Interviewer: A lone histidine sits in a loop at this site, among several arginines and short strands. The target is a FlgD Ig-like domain-containing protein from unclassified Acidobacteriota.

Its sequence is: MSRIARGGVGRAGAACLLAALVTCGCGPSEVLRVSTLQLGRSLNPDNSVGTHTTRFKPDDTVYLSILSDEPGYGTIAVQWRLNGQVVSEATRDVSYTRDAATEFHLQNSGGFPAGTYRVDVRINGQPAGSREFRVES

The starting minibinder is: MSLKIDEMKLERRAGERGEIELFVLLRDSKGEEHEIYQPARNLSREEMIEKAVEIIRDFLREEFGVDMSAEEILRRLRVEQ

Predicted starting complex, target first:
């Protein structure tokens, strides 16, 4: 029982984040500001959440999308918790020259334990929001 | 018997860092809550309501197979501060 869940950077990964360098010759001057956090079962092509829910089945992938509506940079750290215990975590360095959606996900090939989960987001070590969700059969 | 929606609510919320969010809550007949968050920066009250109606229509169609009119959603939607 070494792992309950696997967190990860979204499928568009670090390579997609670095593609922002193509759009501007100067980088952002401000730390990233989160406009909202979304949870769901799918992502749209722009990495925002497609199917919104806070209720998941054990075999779902849980998607988190972190929306920002202004340019910004920073290190995004995500901790996924079950009953107060961190069960997965991931980080991603970003530098956006426009509005963006940064995706993370939690998946477990053996099925998530039922319970109340929380995902906590930090940017450069500072709290930037959280969302609660449930996994049920 | 299909699931039904008992409540539809729209709130404009300030987040932990001062961000302005549009929060849409739908509560179904089993008591489960469906929470949808969207950015609301630079949206007027009227624009937030219009966006919420569209979000709710899309949600009902996709998740419940229901095509509820914008007029009915507006009638049922509780708009809060």
């Amino acid at each position: 029982m070494s792992r309950i869940a696997r967190g990860g950077v979204g499928r568009a990964g670090a390579a997609c984040l670095l593609a922002a360098l193509v759009t501007c010759g100067c980088g952002p001057s401000e730390v990233l500001r989160v406009s909202t956090l979304q949870l769901g079962r799918s992502l749209n092509p722009d990495n925002s959440v497609g199917t919104h829910t806070t209720r998941f089945k054990p075999d779902d992938t849980v998607y988190l999308s972190i929306l920002s509506d202004e340019p910004g940079y920073g290190t995004i750290a995500v901790q996924w918790r079950l009953n107060g215990q961190v069960v997965s975590e991931a980080t991603r360095d970003v530098s956006y020259t426009r509005d963006a959606a940064t995706e993370f996900h939690l998946q477990n090939s053996g099925g998530f334990p039922a319970g109340t989960y929380r995902v906590d987001v930090r940017i450069n070590g500072q709290p930037a929001g959280s969302r609660e969700f449930r996994v049920e059969s | 018997m299909s699931l039904k929606i008992d409540e539809m609510k729209l709130e404009r919320r300030a987040g932990e860092r001062g961000e302005i969010e549009l929060f849409v809550l739908l509560r179904d007949s089993k008591g489960e809550e469906h929470e949808i968050y969207q950015p609301a920066r630079n949206l007027s009250r009227e624009e937030m309501i219009e966006k919420a109606v569209e979000i709710i229509r899309d949600f009902l169609r996709e998740e419940f197979g229901v095509d509820m009119s914008a007029e009915e959603i507006l009638r049922r939607l509780r708009v809060e501060q």

How do they meet?

Designer: That histidine, the target's H52, touches the binder's I36, and the binder's second and third strands lie against the target's S35, T36 and Q38. The structures are computed predictions, as are the effects, which are judged at the interface. Every mutation is in the binder, and each mutant is compared with the reference, the best design so far.

Interviewer: What does G to N at position 15 do?

Designer: It is predicted to impair binding. This first-strand glycine has no steady contact, and asparagine only grazes the target's S35. The binder's E19 gains a salt bridge to the target's R33, so the contacts leave the decline unexplained.

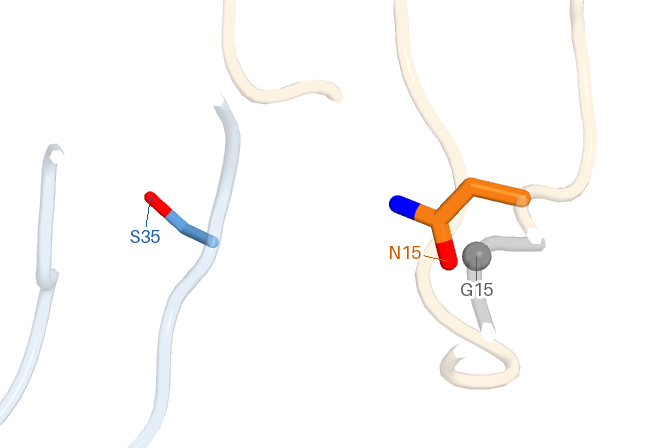
G to N at position 15 near the target's S35, with the old side chain gray, the new one orange and target residues blue. Each close-up shows one of several predicted models, with close polar atoms joined by dashes; the description keeps to bonds found in a majority of the models.

Interviewer: And E to G at position 16, with E to R at position 63?

Designer: Computed binding goes down sharply, and no reliable pose emerges. The binder's loop residue E16 has no steady contact, but its helical E63 pairs with the target's R41. Arginine there would turn attraction into repulsion, a plausible cause, though neither mutation is isolated.

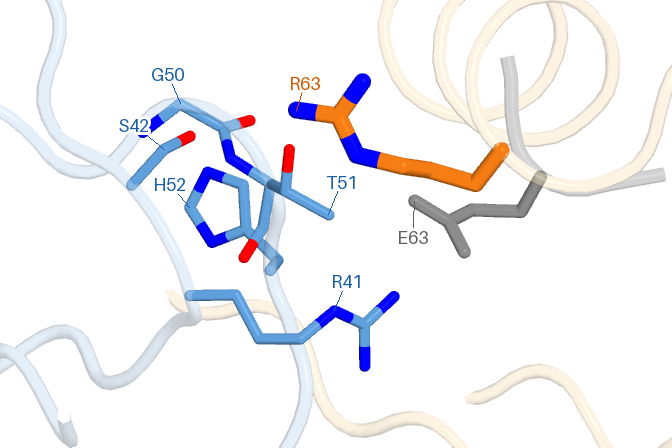
E to R at position 63, overlaid on the reference pose, with the target's R41, T51 and H52.

Interviewer: What about E to Q at position 32, with I to F at position 36?

Designer: The pair is expected to hurt. On the third strand, glutamine removes a like charge near the target's E136 and rests against its R55, while phenylalanine keeps isoleucine's contact with the target's H52. Neither looks damaging, so the cause is unclear.

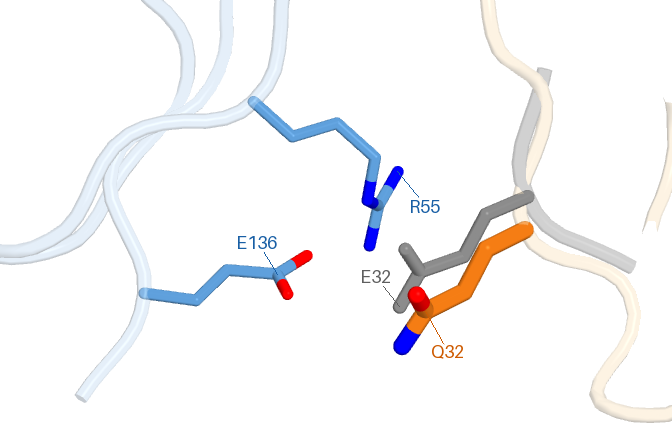
E to Q at position 32, with the target's R55 and E136.

Interviewer: R to G at position 17?

Designer: The predicted effect is negative. This loop arginine packs against the target's A128 and makes a backbone hydrogen bond to its R33. Glycine holds neither here, and new contacts from the binder's E16 and E19 apparently fail to compensate.

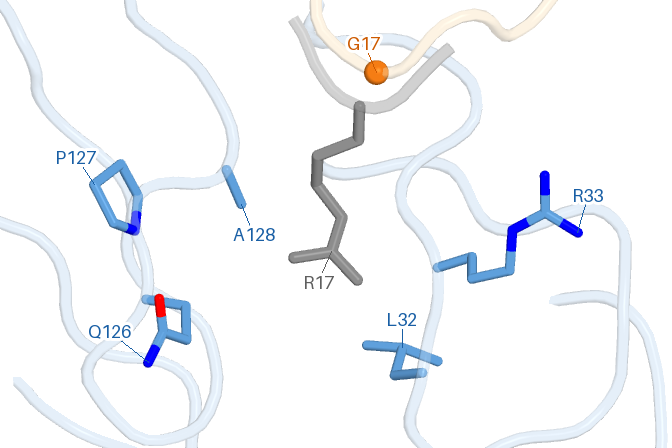
R to G at position 17, with the target's R33, P127 and A128.

Interviewer: Suppose we take R to M at position 17 and E to Y at position 19.

Designer: Together they are predicted to be harmless, with no real gain. Methionine keeps the contact with the target's A128 but loses the bond to its R33. Tyrosine, on the second strand, spreads from the target's S35 onto V34 and T36 and hydrogen bonds to the A128 backbone. The binder's E21 stops packing on the target's T36, so gains and losses may cancel.

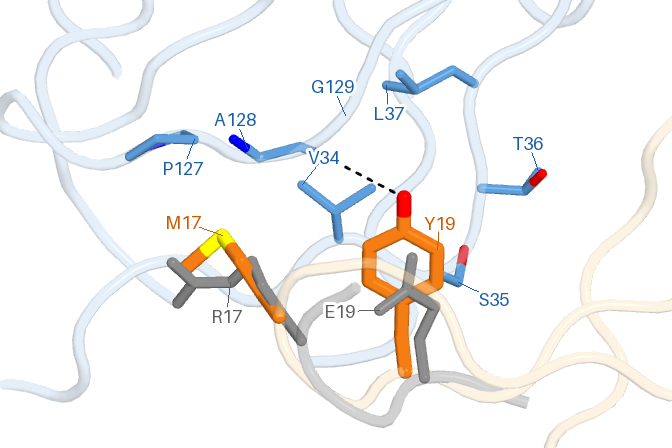
R to M at position 17 and E to Y at position 19, with the target's V34, S35, T36 and A128.

Interviewer: How does E to R at position 21 fare?

Designer: It is predicted to impair binding severely, leaving no trustworthy pose. This second-strand glutamate hydrogen bonds to the target's T36 and forms a salt bridge with its R131. Reversing the charge probably sets two arginines against each other.

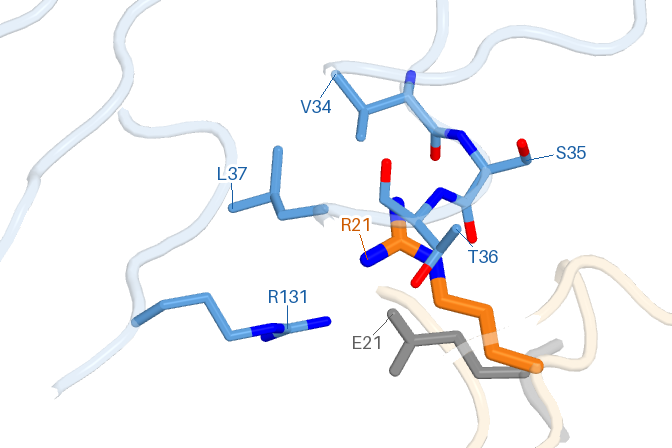
E to R at position 21, overlaid on the reference pose, with the target's T36 and R131.

Interviewer: P to A at position 39?

Designer: Computed binding hardly moves. The third-strand proline sits against the target's S35, T36 and L67, which alanine only brushes, while the binder's R41 picks up the target's D69. The proline's packing seems dispensable.

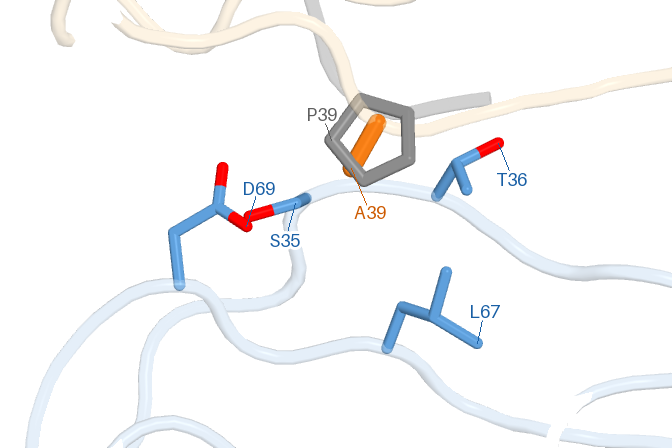
P to A at position 39, with the target's S35, T36, L67 and D69.

Interviewer: And Y to S at position 37?

Designer: That is expected to hurt badly, and the binder has no dependable placement. This third-strand tyrosine lies against the target's R131 and makes a backbone hydrogen bond to its Q38. Aromatic rings offer arginine a broad, favorable surface, which serine presumably cannot replace.

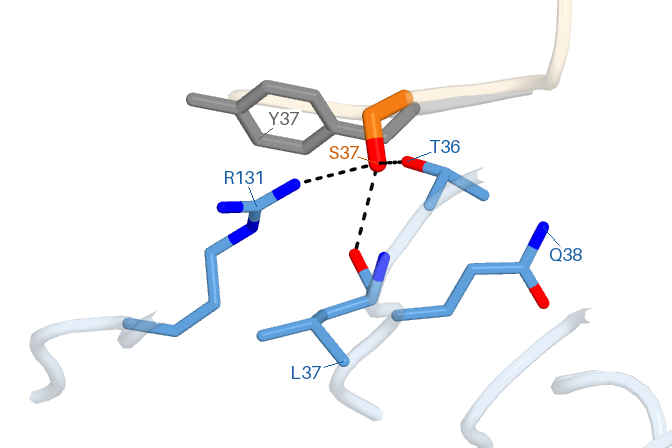
Y to S at position 37, with the target's T36, Q38 and R131.

Interviewer: What about G to N at position 15 together with Y to W at position 37?

Designer: This mutant is predicted to improve binding and becomes the reference. Tryptophan keeps tyrosine's contacts with the target's Q38 and R131 and also reaches its T54. Asparagine now hydrogen bonds to the target's S35 backbone, and the binder's E19 pairs with the target's R33. Since asparagine alone is unfavorable, the larger ring may drive the gain or help it settle, but tryptophan is not tested alone.

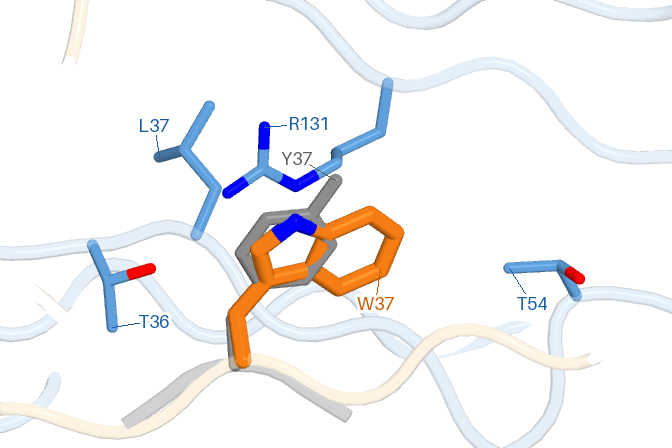
Y to W at position 37, with the target's T54 and R131.

Interviewer: From there, Q to L at position 38?

Designer: Computed binding goes up, and leucine joins the reference. The third-strand glutamine hydrogen bonds to the target's H52, whereas leucine only skims H52, T36 and Q38 on the target. The binder's P39 also loses the target's T36, so the contacts do not account for the gain.

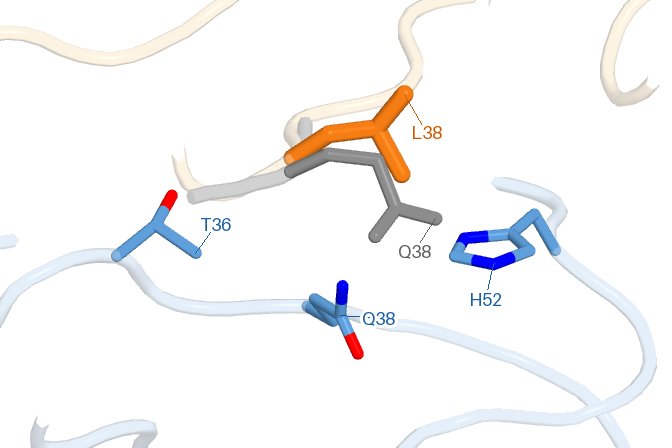
Q to L at position 38, with the target's T36, Q38 and H52.

Interviewer: E to S at position 33?

Designer: The predicted effect is neutral, so the reference stays. This third-strand glutamate has only glancing contact with the target's T54 and R55, and serine just grazes T54. There seems little to lose.

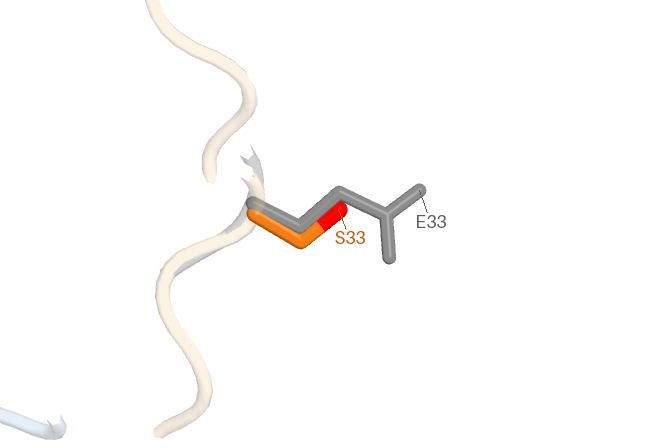
E to S at position 33, with no target residue close enough to draw.

Interviewer: What happens with W to S at position 37?

Designer: It is predicted to be very harmful. Serine hydrogen bonds to the target's T36, R131 and L37 backbone, but the ring's packing on R131 and the backbone bond to the target's Q38 vanish. The binder's F23 comes against that arginine, yet neither this nor the polar bonds appears to replace a ring at 37.

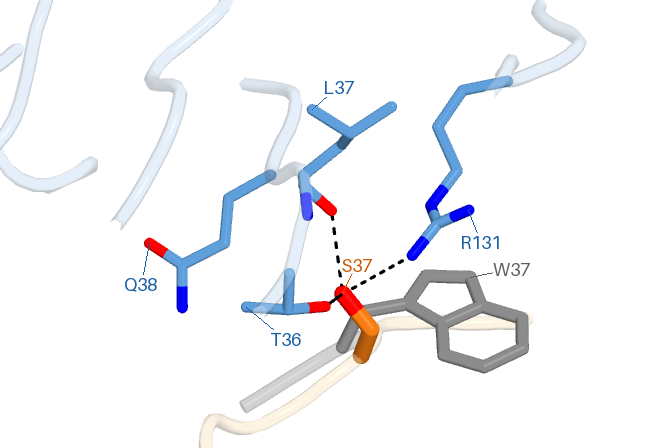
W to S at position 37, with the target's T36, L37, Q38 and R131.

Interviewer: E to Y at position 33?

Designer: Computed binding stays about level. Like glutamate, tyrosine merely brushes the target's T54 and R55. With small and large replacements both tolerated, this side chain probably contributes little.

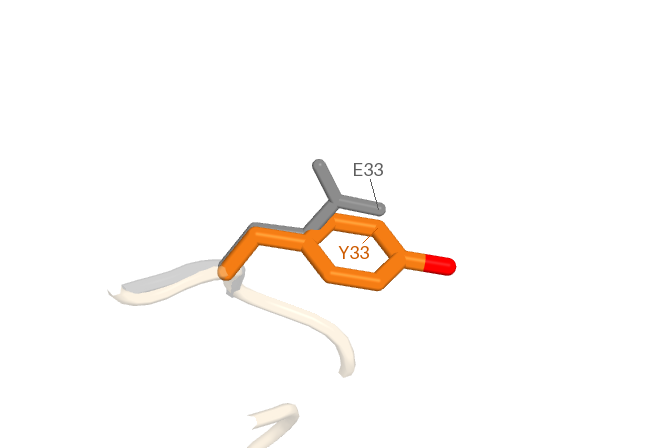
E to Y at position 33, with no target residue near enough to show.

Interviewer: And R to F at position 41?

Designer: That is expected to hurt. The binder's loop arginine lies against the target's D69 and E70 and forms a salt bridge with E70. Phenylalanine touches both but offers no charge, which likely suits this acidic patch poorly. The binder's R17 also loses hydrogen bonds to the target's V34 and A128.

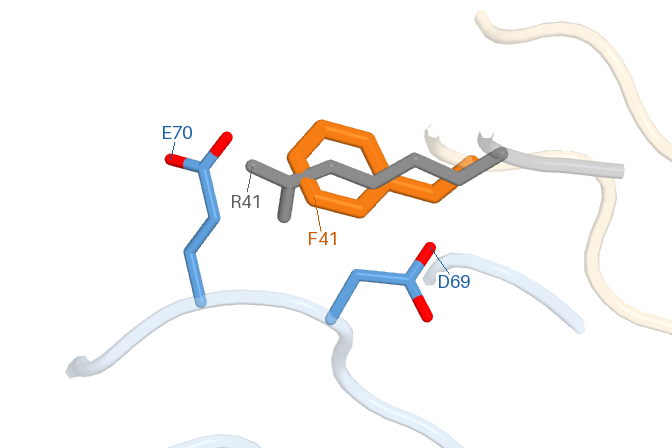
R to F at position 41, with the target's D69 and E70.

Interviewer: R to K at position 17, with W to F at position 37?

Designer: The combination is predicted to leave binding much the same. Lysine trades arginine's contacts with the target's V34 and A128 for a hydrogen bond to its P127 backbone. Phenylalanine preserves the contacts with the target's Q38 and R131, consistent with several aromatic rings being able to serve there.

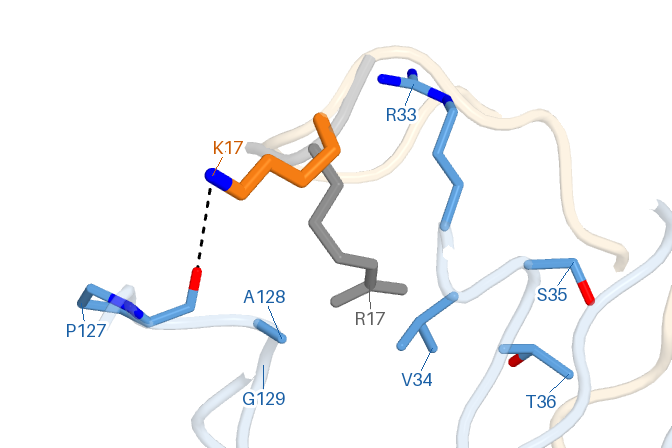
R to K at position 17, with the target's V34, P127 and A128.

Interviewer: What does R to G at position 17 do in the current reference?

Designer: Here it is predicted to be helpful, and it is carried forward. Arginine's contacts with the target's V34 and A128 give way to a backbone hydrogen bond from glycine to its R33. The binder's N15 gains bonds to the target's V34 and S35 backbone, and the binder's E35 gains one to the target's T54. Removing the long side chain may let N15 settle in. The starting design lacks that asparagine, which could explain the opposite result there.

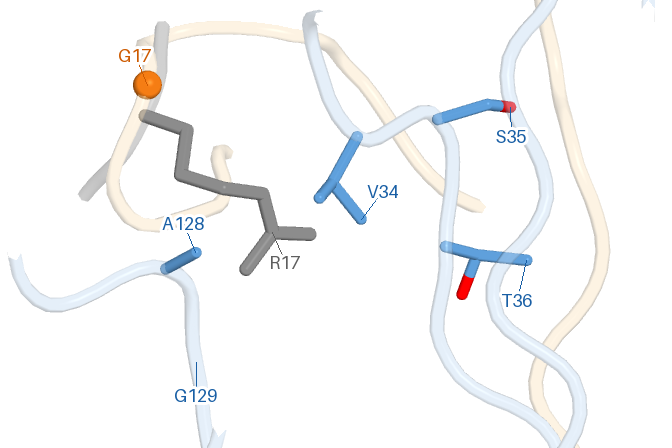
R to G at position 17, with the target's V34, S35 and A128.

Interviewer: How about E to I at position 32 and I to Y at position 55?

Designer: Computed binding goes down. Isoleucine still touches the target's R55 but cannot keep glutamate's salt bridge. In the helix, tyrosine turns a faint contact with the target's H52 into packing. The binder's H34 and E35 lose contacts too. The missing charge may matter, but the mutations cannot be separated.

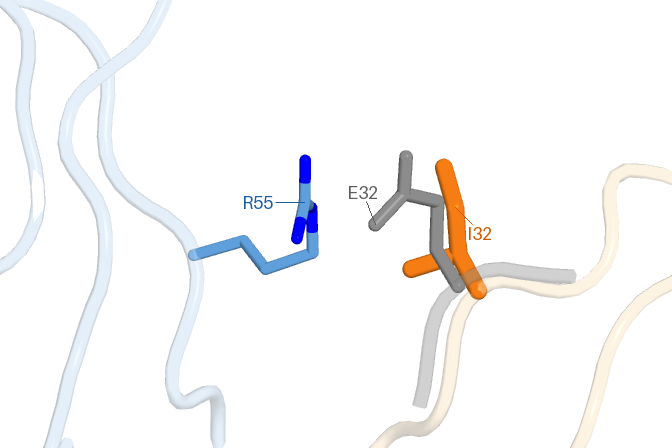
E to I at position 32, with the target's R55.

Interviewer: N to W at position 15, with H to S at position 34?

Designer: The predicted effect is negative. Tryptophan spreads over the target from V34 to L37, plus G129 and R131, keeping asparagine's bond to S35 but not to V34. Serine gives up the third-strand histidine's packing on the target's R55. The binder's G17 loses its backbone bond, and its R13 approaches the like-charged R131 of the target. Either mutation could be responsible.

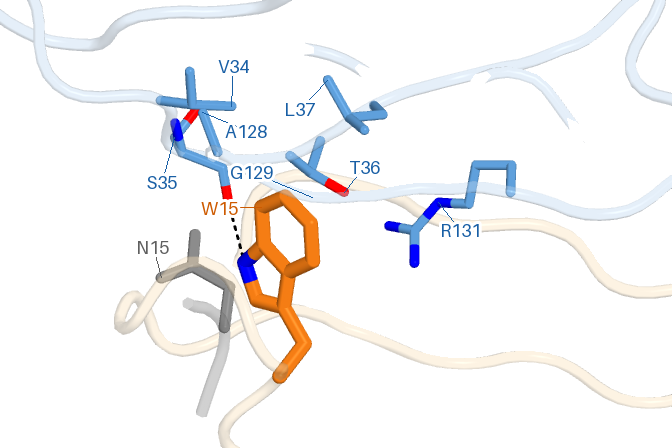
N to W at position 15, with the target's V34, S35, G129 and R131.

Interviewer: And E to G at position 16, with P to Q at position 39?

Designer: They are predicted to be harmless, without displacing the reference. Glycine drops glutamate's contact with the target's A128. Glutamine keeps proline's contact with the target's L67 and adds hydrogen bonds to its S35 and D69. Tolerance of glycine here points toward position 63 as the trouble in the earlier pair, though the backgrounds differ.

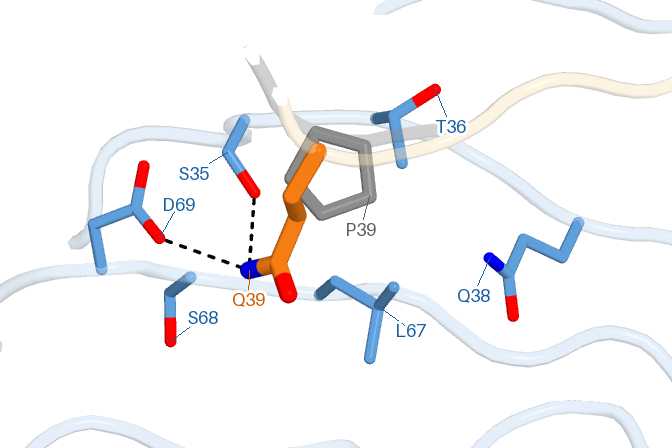
P to Q at position 39, with the target's S35, L67 and D69.

Interviewer: Which design comes out best?

Designer: The one combining G to N at position 15, R to G at position 17, Y to W at position 37 and Q to L at position 38. Its interface is confidently modelled, and it is predicted to bind far better than the start.

Its sequence is: MSLKIDEMKLERRANEGGEIELFVLLRDSKGEEHEIWLPARNLSREEMIEKAVEIIRDFLREEFGVDMSAEEILRRLRVEQ

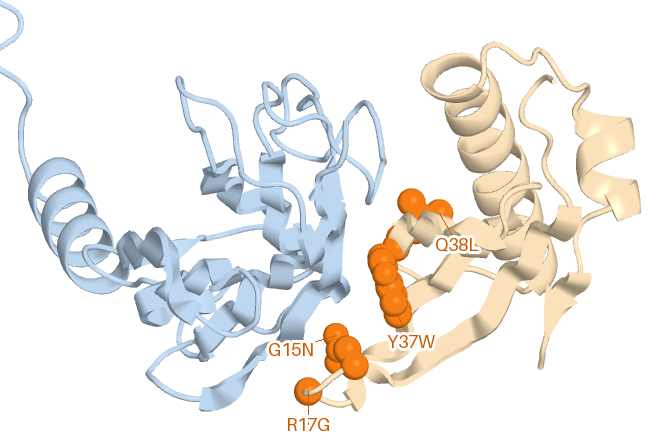
The final complex, with the target pale blue, the binder pale orange and side chains that differ from the start as orange spheres.

Interviewer: So what does this target want from a binder?

Designer: The predictions favor an aromatic ring at position 37 and glutamate at 21, both against the target's R131. They favor arginine at 41 facing the target's E70 and, less certainly, glutamates at 63 and 32 facing its R41 and R55. Asparagine at 15 and glycine at 17 are favored together, alongside tryptophan at 37 and leucine at 38, though each is unfavorable alone in the starting design. Positions 33 and 39 look tolerant. The predictions argue against serine at 37, reversing the charge at 21 and probably 63, and assuming that more contacts make a better design.